Target, a type-4 uracil-DNA glycosylase (possibly one domain of it): MSFKKLKEKIMNCHNCSLWKKSGAPVLGEGAKNAQAMIVGQNPGKTEEKEGRPFIGRSGKFLDKIFEKHSLNREELYITNVVKHKTPNNRKPTKKEIKACMPYLLEEINLVQPEIVVLLGNVAQEIPREEGITYIETYHPAAALRFPKWREKFEEAFKSFKELYND
Starting binder, a nanobody: QVQLVESGGGLVQPGGRLRLSCAASGFTFRHSRMQWYRQSPGTERELVAAIFSSGRPRDYGDSVKGRFTISRDNAKTTVYLEMNSLKPEDTATYYCSALYVDNEYWGRGTQVTVSS

Predicted starting complex, target first:
């Protein structure tokens, strides 16, 4: 499948009830030839309004972490497991995750990353593929709220940088 | 200015070997994917080999698999093509190509001629 066809499928997806309960889906963005992908849970209010992943409060924190480690956001591919905002920003249900997961797996197939950073428990549910190194850490929202999770979050990104920049 | 400069081409006898180099500048080489293509007159360019940023080979053309090896040195910003057991059919202009972000960059090519 091409990126164009995948985007069309996501934009017209009715596989769960979120399309009725929320605004437009938020597509993944970044380099089509990215060595690394960053995968979160689902878009928030700001992301839904602007049509881009990780640009709200959590996204701005993530950008500070990228800057700290000299990681260029434009070289990465950034996406979420679930492409729609959830009502009241609740965690996506198991049914919603299952319905949306095929799109994430196709994004991984198209990008062919060597490293996938999984932000939070929802992202960590994905099937694992041979040839990909997975780095698991907390979601930025949790790192923002809890100092001990922030420290572990930064340690994970230090490890990511070492692998990414060899 | 992005530059890709191929070298190491030349005339070689069947069964011989050559090593091509491609020196790269003007982009973040360590986070790019690199490729070798070749083209004979009257044909379309064909993929010879491709390599991930990490140095893990991604792909080889069917006609060169087992005979050619792609590699890279990220510190020297250079990609290589080691060509063994060369055949007359391998005669072509060989092009270095870089995929960085969403852009594709090309070198000018180096000629390889396999003939008695």
């Amino acid at each position: 499948m091409s990126f164009k066809k995948l985007k069309e499928k996501i934009m017209n997806c009715h596989n769960c009830s979120l399309w009725k309960k929320s605004g437009a889906p938020v597509l993944g963005e970044g380099a089509k030839n990215a060595q690394a992908m960053i995968v979160g849970q689902n878009p928030g209010k700001t992301e839904e309004k602007e049509g881009r992943p990780f640009i709200g409060r959590s996204g701005k924190f993530l950008d500070k972490i990228f800057e700290k480690h000299s990681l260029n956001r434009e070289e990465l591919y950034i996406t979420n497991v679930v492409k729609h905002k959830t009502p009241n920003n609740r965690k996506p249900t198991k049914k919603e995750i299952k319905a949306c997961m095929p799109y994430l797996l196709e994004e991984i197939n198209l990008v062919q990353p060597e490293i996938v950073v999984l932000l939070g428990n929802v992202a960590q549910e994905i099937p694992r593929e041979e040839g990909i190194t997975y780095i698991e850490t907390y979601h930025p929202a949790a790192a923002l709220r809890f100092p001990k999770w922030r420290e572990k979050f930064e340690e994970a990104f230090k490890s990511f940088k070492e692998l990414y920049n060899d | 200015q992005v530059q890709l400069v191929e070298s190491g081409g030349g005339l070689v006898q069947p069964g011989g070997r050559l090593r091509l180099s491609c020196a790269a500048s003007g982009f973040t080489f360590r986070h790019s994917r690199m490729q070798w293509y070749r083209q004979s007159p009257g044909t379309e360019r064909e993929l010879v080999a491709a390599i991930f940023s990490s140095g893990r080979p991604r792909d080889y053309g069917d006609s060169v698999k087992g005979r050619f090896t792609i590699s890279r040195d990220n510190a020297k910003t250079t990609v290589y093509l080691e060509m063994n057991s060369l055949k007359p059919e391998d005669t072509a202009t060989y092009y270095c190509s870089a995929l960085y972000v969403d852009n594709e960059y090309w070198g000018r090519g180096t000629q390889v001629t396999v003939s008695s």

Problem: Where does this nanobody sit on the target, and how far can the answers below be trusted?

Solution: Residues are numbered sequentially along each chain as shown. The target's site combines a loop from Gly30 to Gln35, helix residues Glu74, Glu75, Val111, Tyr164 and Asn165, and nearby loop residues Gln112, Glu114, Gly131 and Asp166. It is rich in polar groups and carries three acidic side chains. All three binder loops reach it: in CDR1, His31 and Arg33; in CDR2, Phe52, Ser53, Ser54 and Arg56; in CDR3, Tyr100, Val101 and Asp102. Every structure and every verdict on binding here is computed from a modelled interface, not measured. Each trial changes the running best, meaning the best design so far.

Problem: If it isn't too much trouble, could you let me know whether serine 53 to alanine, in CDR2, is likely to hurt the interaction with the target?

Solution: No, it is predicted to help, and the mutation joins the running best. The binder's Ser53 only rests against the target's Gln35. Ala53 keeps that contact, and its backbone now hydrogen-bonds to Glu114, while the binder's Thr28 gains a hydrogen bond to Glu75. The serine hydroxyl has no hydrogen bond of its own in the model, so losing it probably costs little.

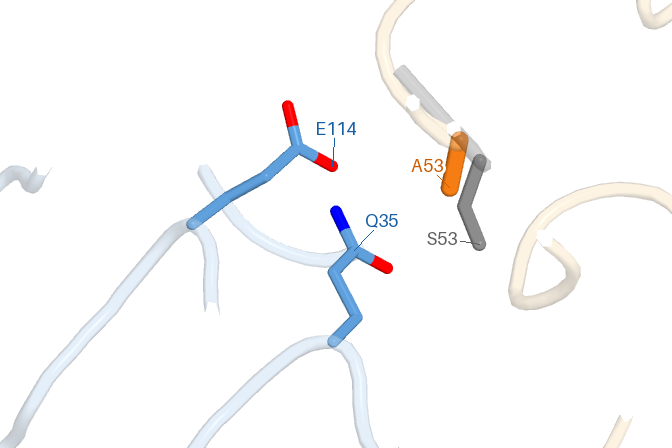
Serine 53 to alanine beside the target's Gln35 and Glu114, with the old side chain in gray, the new one in orange and the target's residues in blue. The close-ups each come from a single predicted structure, whose polar contacts are dashed; the text follows the consensus of the predictions, so the two can differ.

Problem: Would you expect histidine 31 to leucine, in CDR1, to help this binder engage the target?

Solution: No, it is predicted to hinder engagement badly, so the running best is unchanged. The binder's His31 hydrogen-bonds to the target's Gln35 and Asn165 and lies against Tyr164 and Asn165. With Leu31, the model finds no placement it can trust. Leucine's side chain cannot hydrogen-bond, which likely matters at so polar a spot.

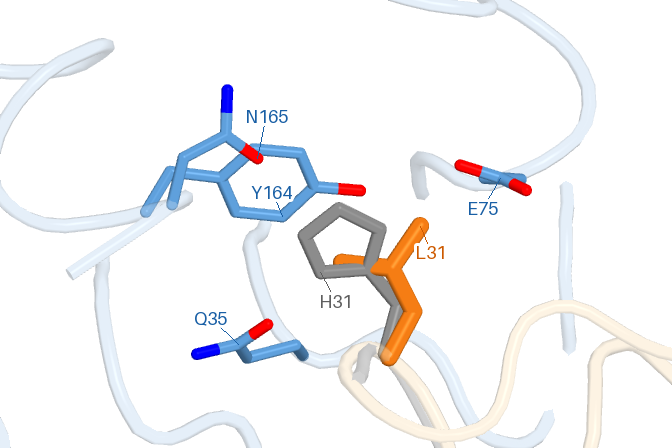
Histidine 31 to leucine, laid onto the earlier design's pose, near the target's Gln35, Glu75, Tyr164 and Asn165.

Problem: Does aspartate 102 to asparagine, in CDR3, compromise binding relative to the running best?

Solution: No, it is a predicted improvement, and the mutation is carried forward. The binder's Asp102 hydrogen-bonds to the backbone of the target's Lys32 and packs against that residue. Asn102 reaches the backbone of both Gly30 and Lys32 and touches Ala31. Elsewhere, the binder's Arg30 gains a hydrogen bond to Gln35, and Val101 gains contact with Glu74. A neutral amide pairs readily with backbone groups, which may explain the gain.

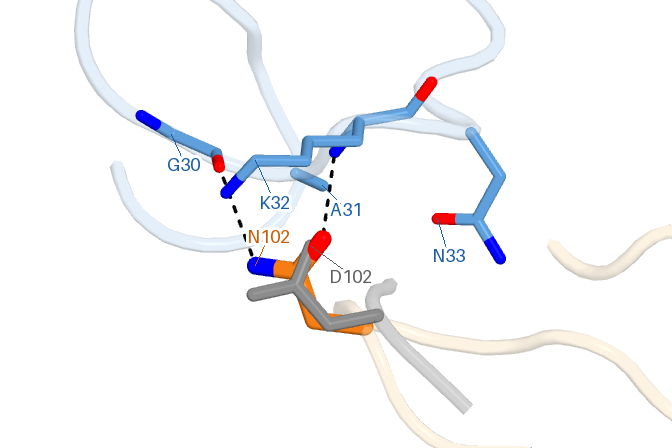
Aspartate 102 to asparagine near the target's Gly30, Ala31, Lys32 and Asn33.

Problem: Judge the arginine 33 to lysine variant, in CDR1: does binding to the target drop?

Solution: Yes, a large drop is predicted, and the running best stays put. The binder's Arg33 packs on the target's Asn33 and hydrogen-bonds to the backbone of Val111 and Gln112. Lys33 keeps those hydrogen bonds and adds one to the backbone of Ala34, but the packing goes. Arg30 also loses its hydrogen bonds to Gln35 and the Tyr164 backbone, and His31 its hydrogen bond to Asn165. Since the positive charge is kept, these contacts only partly explain so large a fall.

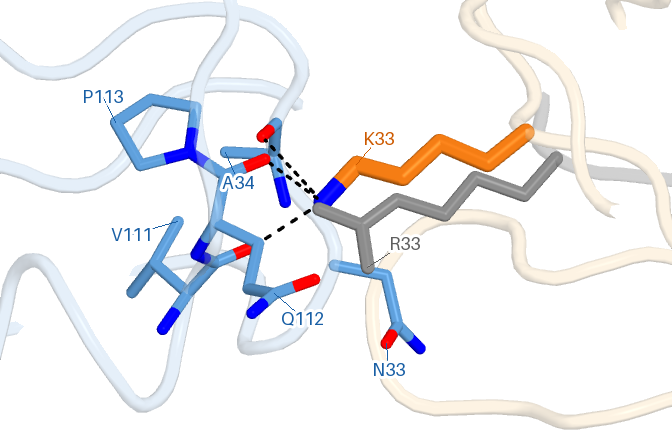
Arginine 33 to lysine near the target's Asn33, Ala34, Val111, Gln112 and Pro113.

Problem: Could you kindly say whether leucine 99 to aspartate together with asparagine 102 to threonine, both in CDR3, is likely to hurt the interaction?

Solution: Yes, the pair is predicted to hurt it severely, and neither mutation is kept. The binder's Leu99 makes only slight contact with the target's Asn33, whereas Asn102 holds the backbone of Gly30 and Lys32. The model cannot settle the changed loop on the site. Threonine lacks the amide of asparagine, which may contribute, but the two mutations arrive together and the blame cannot be divided.

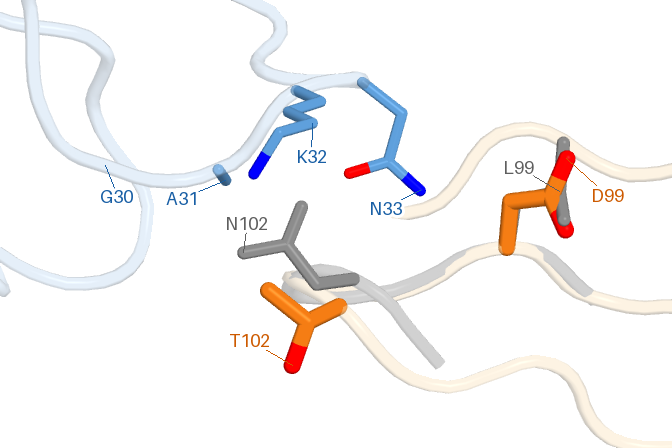
Leucine 99 to aspartate and asparagine 102 to threonine, laid onto the earlier design's pose, near the target's Gly30, Ala31, Lys32 and Asn33.

Problem: Would arginine 56 to alanine, in CDR2, combined with tyrosine 100 to tryptophan, in CDR3, be expected to help the binder engage the target?

Solution: No, engagement is predicted to suffer greatly, and the running best remains. In this model the binder's Arg56 lies only lightly against the target's Glu114 and Gly131, while Tyr100 packs on Glu75 and hydrogen-bonds to it. The double variant yields no dependable pose. Alanine removes a positive charge near an acidic residue, and tryptophan removes the tyrosine hydroxyl. Either loss could matter, and this trial cannot separate them.

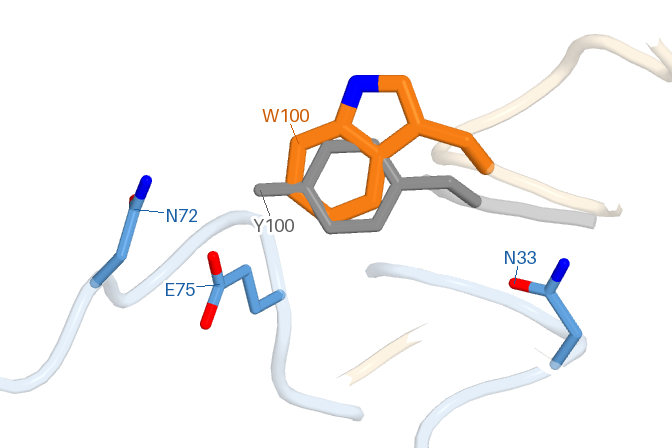
Tyrosine 100 to tryptophan, laid onto the earlier design's pose, near the target's Asn33, Asn72 and Glu75.

Problem: Do histidine 31 to valine, in CDR1, and tyrosine 100 to arginine, in CDR3, compromise binding relative to the running best when made together?

Solution: Yes, they are predicted to compromise it heavily, and both are dropped. The binder's His31 hydrogen-bonds to the target's Asn165 and packs on Glu75, Tyr164 and Asn165, while Tyr100 engages Glu75. Neither replacement is placed with confidence. Valine's side chain cannot hydrogen-bond, a likely handicap, and arginine's charge, though opposite to that of Glu75, does not rescue the pair. The share of each mutation stays unknown.

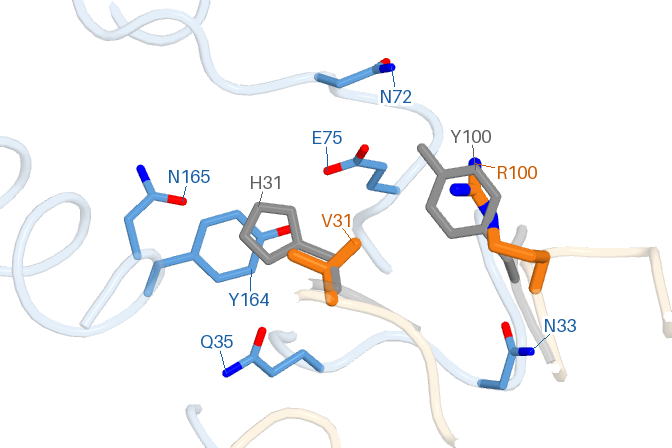
Histidine 31 to valine and tyrosine 100 to arginine, laid onto the earlier design's pose, near the target's Asn33, Gln35, Asn72, Glu75, Tyr164 and Asn165.

Problem: Judge the serine 54 to tyrosine variant, in CDR2: does binding to the target fall?

Solution: Yes, it is predicted to fall sharply, and the running best is kept. The binder's Ser54 hydrogen-bonds to the target's Glu114 through both its backbone and its side chain. Once tyrosine is there, the model gives no reliable position for it. Tyrosine also has a hydroxyl, so its much greater bulk is the likelier problem.

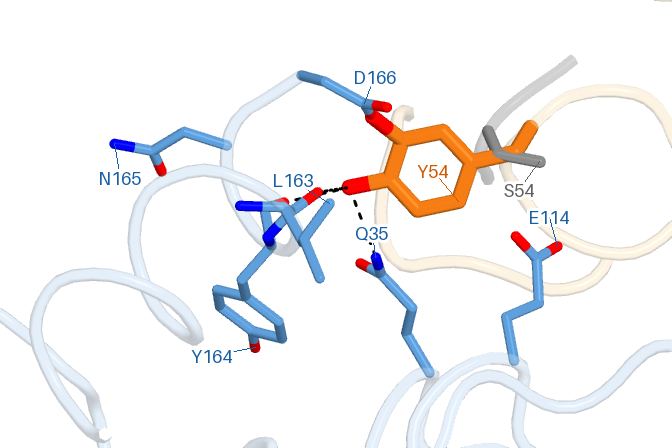
Serine 54 to tyrosine near the target's Gln35, Glu114, Leu163, Tyr164, Asn165 and Asp166.

Problem: May I ask whether phenylalanine 52 to leucine, in CDR2, with leucine 99 to phenylalanine, in CDR3, is likely to hurt the interaction?

Solution: Yes, it is predicted to hurt it a great deal, and the running best does not change. Yet Leu52 still packs on the target's Glu114, as Phe52 does, and Phe99 touches Lys32 and Asn33 more fully than Leu99. The binder's Arg30 loses its hydrogen bonds to Gln35 and the Tyr164 backbone, and His31 its packing on Glu75, but Thr28, His31 and Arg33 gain other contacts. This mixed tally does not explain so large a loss, and the mutations cannot be told apart.

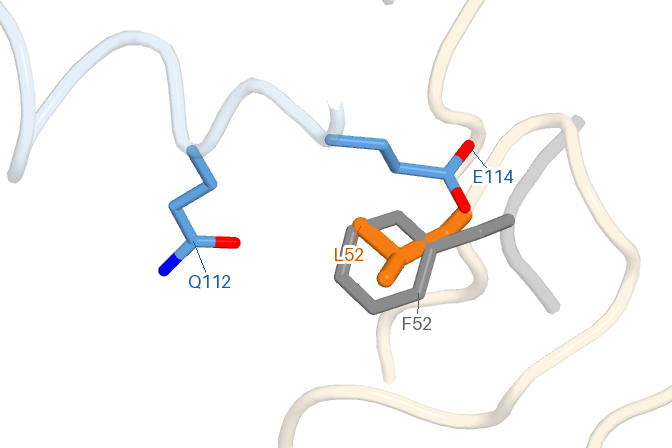
Phenylalanine 52 to leucine near the target's Gln112 and Glu114.

Problem: Would you expect arginine 56 to leucine, in CDR2, to help this binder engage the target?

Solution: No, a strong loss of engagement is predicted, and arginine stays. The binder's Arg56 lies close to the target's Glu114 and Gly131, though its modelled contact is slight. Leu56 leaves the model without a pose to rely on. Leucine has no charge to attract Glu114, a plausible reason, and here the mutation stands alone.

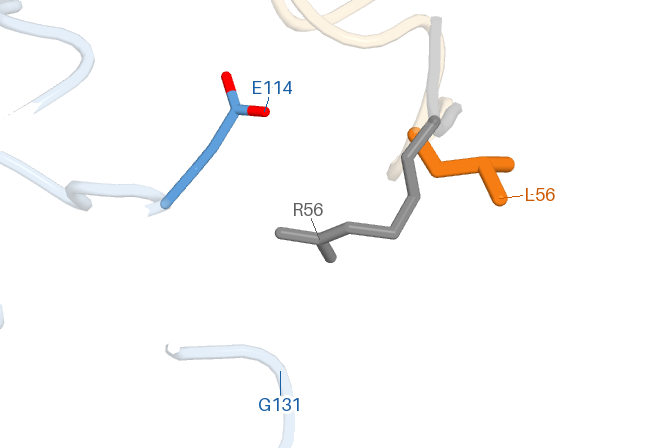
Arginine 56 to leucine near the target's Glu114 and Gly131.

Problem: Does phenylalanine 52 to tryptophan, in CDR2, alongside leucine 99 to valine, in CDR3, compromise binding relative to the running best?

Solution: Yes, it is predicted to compromise it severely, and neither mutation is adopted. The binder's Phe52 packs on the target's Glu114, and Leu99 grazes Asn33. Neither new side chain is confidently positioned. Tryptophan is aromatic too, so its extra size may be the difficulty, but valine 99 could share the blame.

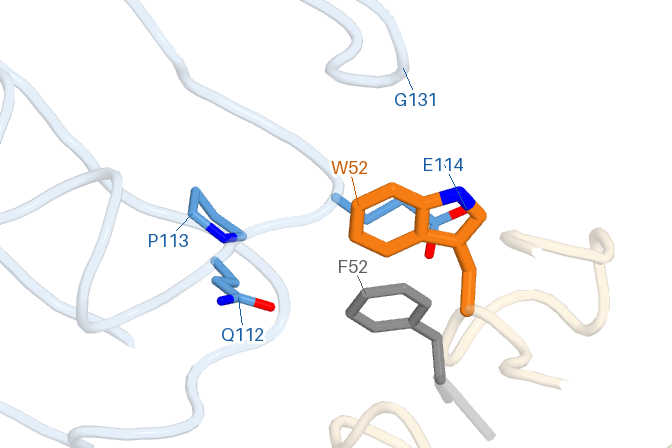
Phenylalanine 52 to tryptophan near the target's Gln112, Pro113, Glu114 and Gly131.

Problem: Judge the variant with arginine 58 to serine, in CDR2, and leucine 99 to valine, in CDR3: does binding to the target drop?

Solution: Yes, a steep drop is predicted, and the running best stands. The binder's Arg58 hydrogen-bonds to the target's Gln112, and Leu99 has its light touch on Asn33. The model loses confidence in both positions. Serine is much shorter than arginine and may not reach Gln112, though the double change leaves the cause open.

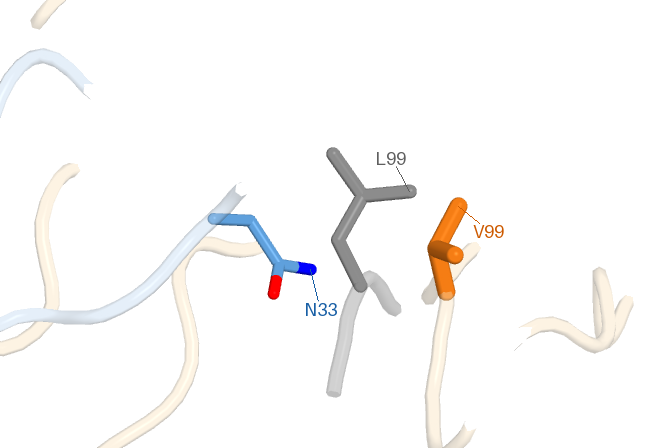
Leucine 99 to valine, laid onto the earlier design's pose, near the target's Asn33.

Problem: Could you let me know whether phenylalanine 52 to methionine, in CDR2, is likely to hurt the interaction?

Solution: Yes, it is predicted to hurt it, clearly though not drastically, so phenylalanine remains. Met52 still packs on the target's Glu114. What disappears is the binder's Arg30 hydrogen bond to Gln35 and His31's packing on Glu75. Methionine is flexible and lacks an aromatic ring, which may make it a poorer support here. With no second mutation, the loss belongs to position 52.

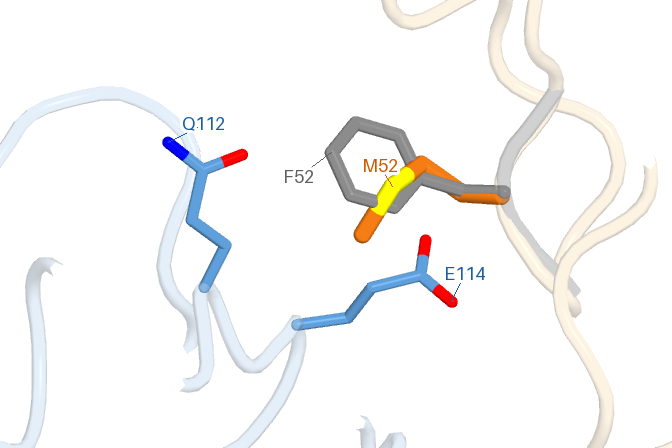
Phenylalanine 52 to methionine near the target's Gln112 and Glu114.

Problem: Would asparagine 102 to histidine, in CDR3, be expected to help the binder engage the target?

Solution: No, it is predicted to hinder engagement strongly, and asparagine is retained. The binder's Asn102 hydrogen-bonds to the backbone of the target's Gly30 and Lys32 and packs on Ala31. His102 merely brushes Gly30. Thr28 and Ala53 pick up contacts with Glu75 and Glu114, but Arg30, His31 and Arg33 each lose one. The bulkier ring probably fits this backbone-lined spot less well than the compact amide.

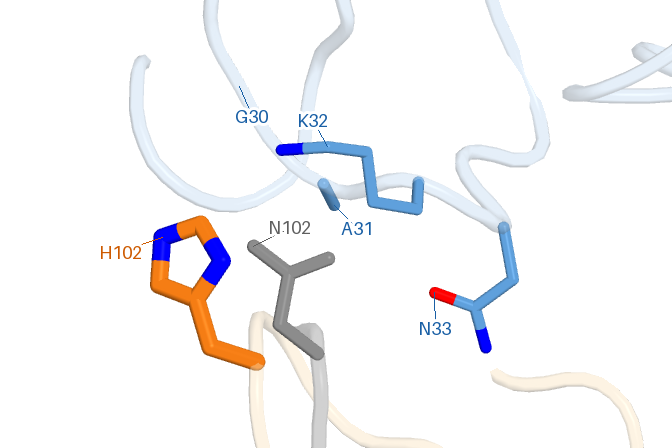
Asparagine 102 to histidine near the target's Gly30, Ala31, Lys32 and Asn33.

Problem: Do phenylalanine 52 to glutamate, in CDR2, and valine 101 to glycine, in CDR3, compromise binding relative to the running best?

Solution: Yes, the pair is predicted to compromise it plainly, and the running best holds. Glu52 still packs on the target's Glu114 but sets one negative charge near another, and that repulsion is a likely cost. Gly101 gives up Val101's packing on Glu74 and Glu75, while its backbone gains hydrogen bonds to Asn33. The binder's Arg30, His31 and Arg33 also lose contacts. How much each mutation contributes is unresolved.

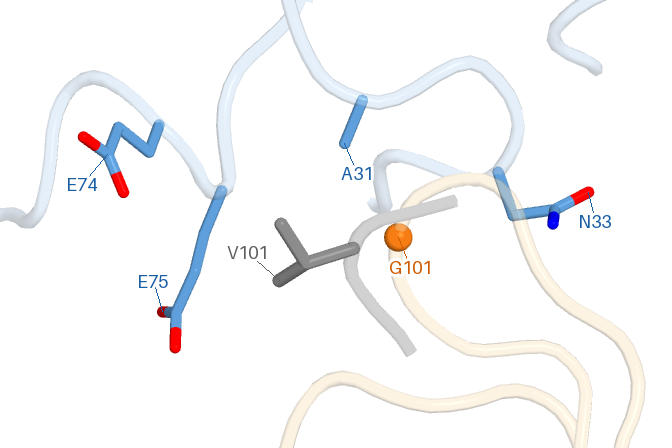
Valine 101 to glycine near the target's Ala31, Asn33, Glu74 and Glu75.

Problem: Judge the variant with arginine 33 to lysine, in CDR1, and arginine 58 to methionine, in CDR2: does binding to the target drop?

Solution: No, it is predicted to climb, and both mutations enter the running best. Lys33 keeps the hydrogen bonds to the backbone of the target's Val111 and Gln112 but not the packing on Asn33. Met58 swaps Arg58's hydrogen bond to Gln112 for a faint touch. The binder's His31 gains a hydrogen bond to Tyr164, and Ala53's backbone gains one to Glu114. Lysine 33 alone is predicted to do badly, so its effect seems to depend on position 58. Methionine 58 is never tried alone, and the contacts do not settle why the pair works.

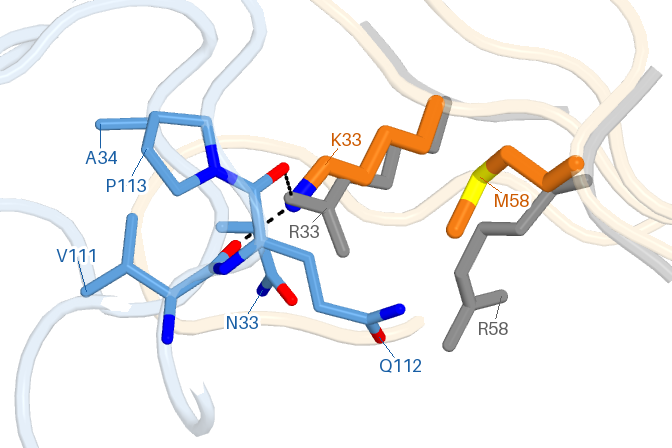
Arginine 33 to lysine and arginine 58 to methionine near the target's Asn33, Ala34, Val111, Gln112 and Pro113.

Problem: Is histidine 31 to serine, in CDR1, likely to hurt the interaction with the target, if you would be so kind as to say?

Solution: Yes, it is predicted to hurt it badly, and histidine stays. The binder's His31 hydrogen-bonds to the target's Glu75, Tyr164 and Asn165 and packs on Glu75 and Tyr164. Ser31 keeps only the hydrogen bond to Glu75. Contacts from Thr28, Ala53 and Val101 vanish as well. Serine is polar but small, so it probably cannot span the same neighbors.

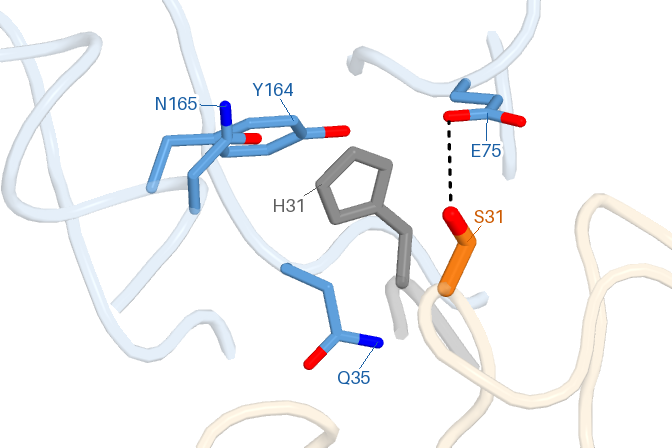
Histidine 31 to serine near the target's Gln35, Glu75, Tyr164 and Asn165.

Problem: Which design is the overall best?

Solution: It is the one carrying serine 53 to alanine, aspartate 102 to asparagine, arginine 33 to lysine and arginine 58 to methionine. Its predicted binding is far better than the starting design's, and its modelled interface is a confident one.

Final binder: QVQLVESGGGLVQPGGRLRLSCAASGFTFRHSKMQWYRQSPGTERELVAAIFASGRPMDYGDSVKGRFTISRDNAKTTVYLEMNSLKPEDTATYYCSALYVNNEYWGRGTQVTVSS

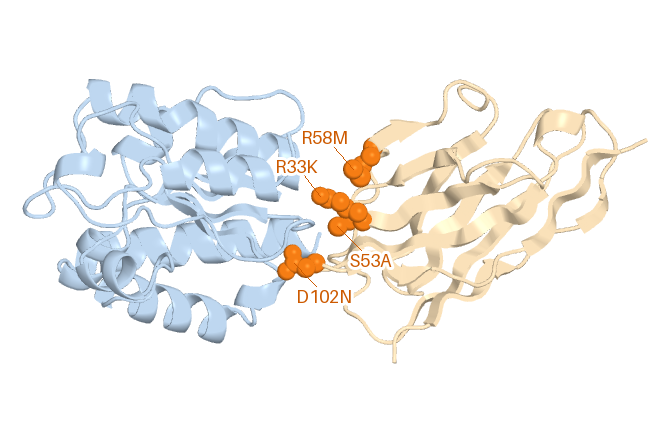
The whole final complex, with the target in pale blue, the binder in pale orange and the side chains that differ from the start as orange spheres.

Problem: What does this target want from a binder?

Solution: The predictions favor histidine at binder position 31, where an aromatic ring that can also hydrogen-bond meets Glu75, Tyr164 and Asn165; leucine and serine each fail there alone. At position 102 they favor asparagine, a compact neutral amide for the backbone of Gly30 and Lys32, over aspartate or histidine.

Around Glu114, they favor a small residue at 53, serine rather than bulky tyrosine at 54, and arginine rather than leucine at 56. Phenylalanine suits position 52: methionine alone is worse, and leucine, tryptophan and glutamate also lose, though always with a companion mutation.

Position 33 wants a positive side chain for the backbone of Val111 and Gln112, but lysine is favored only alongside methionine 58. Tyrosine 100 and valine 101 both contact Glu75 and are worth keeping, though their replacements are never tested alone. The same doubt covers leucine 99. Above all, the predictions advise against greasy or undersized side chains at 31, bulk at 54, and the loss of positive charge at 56.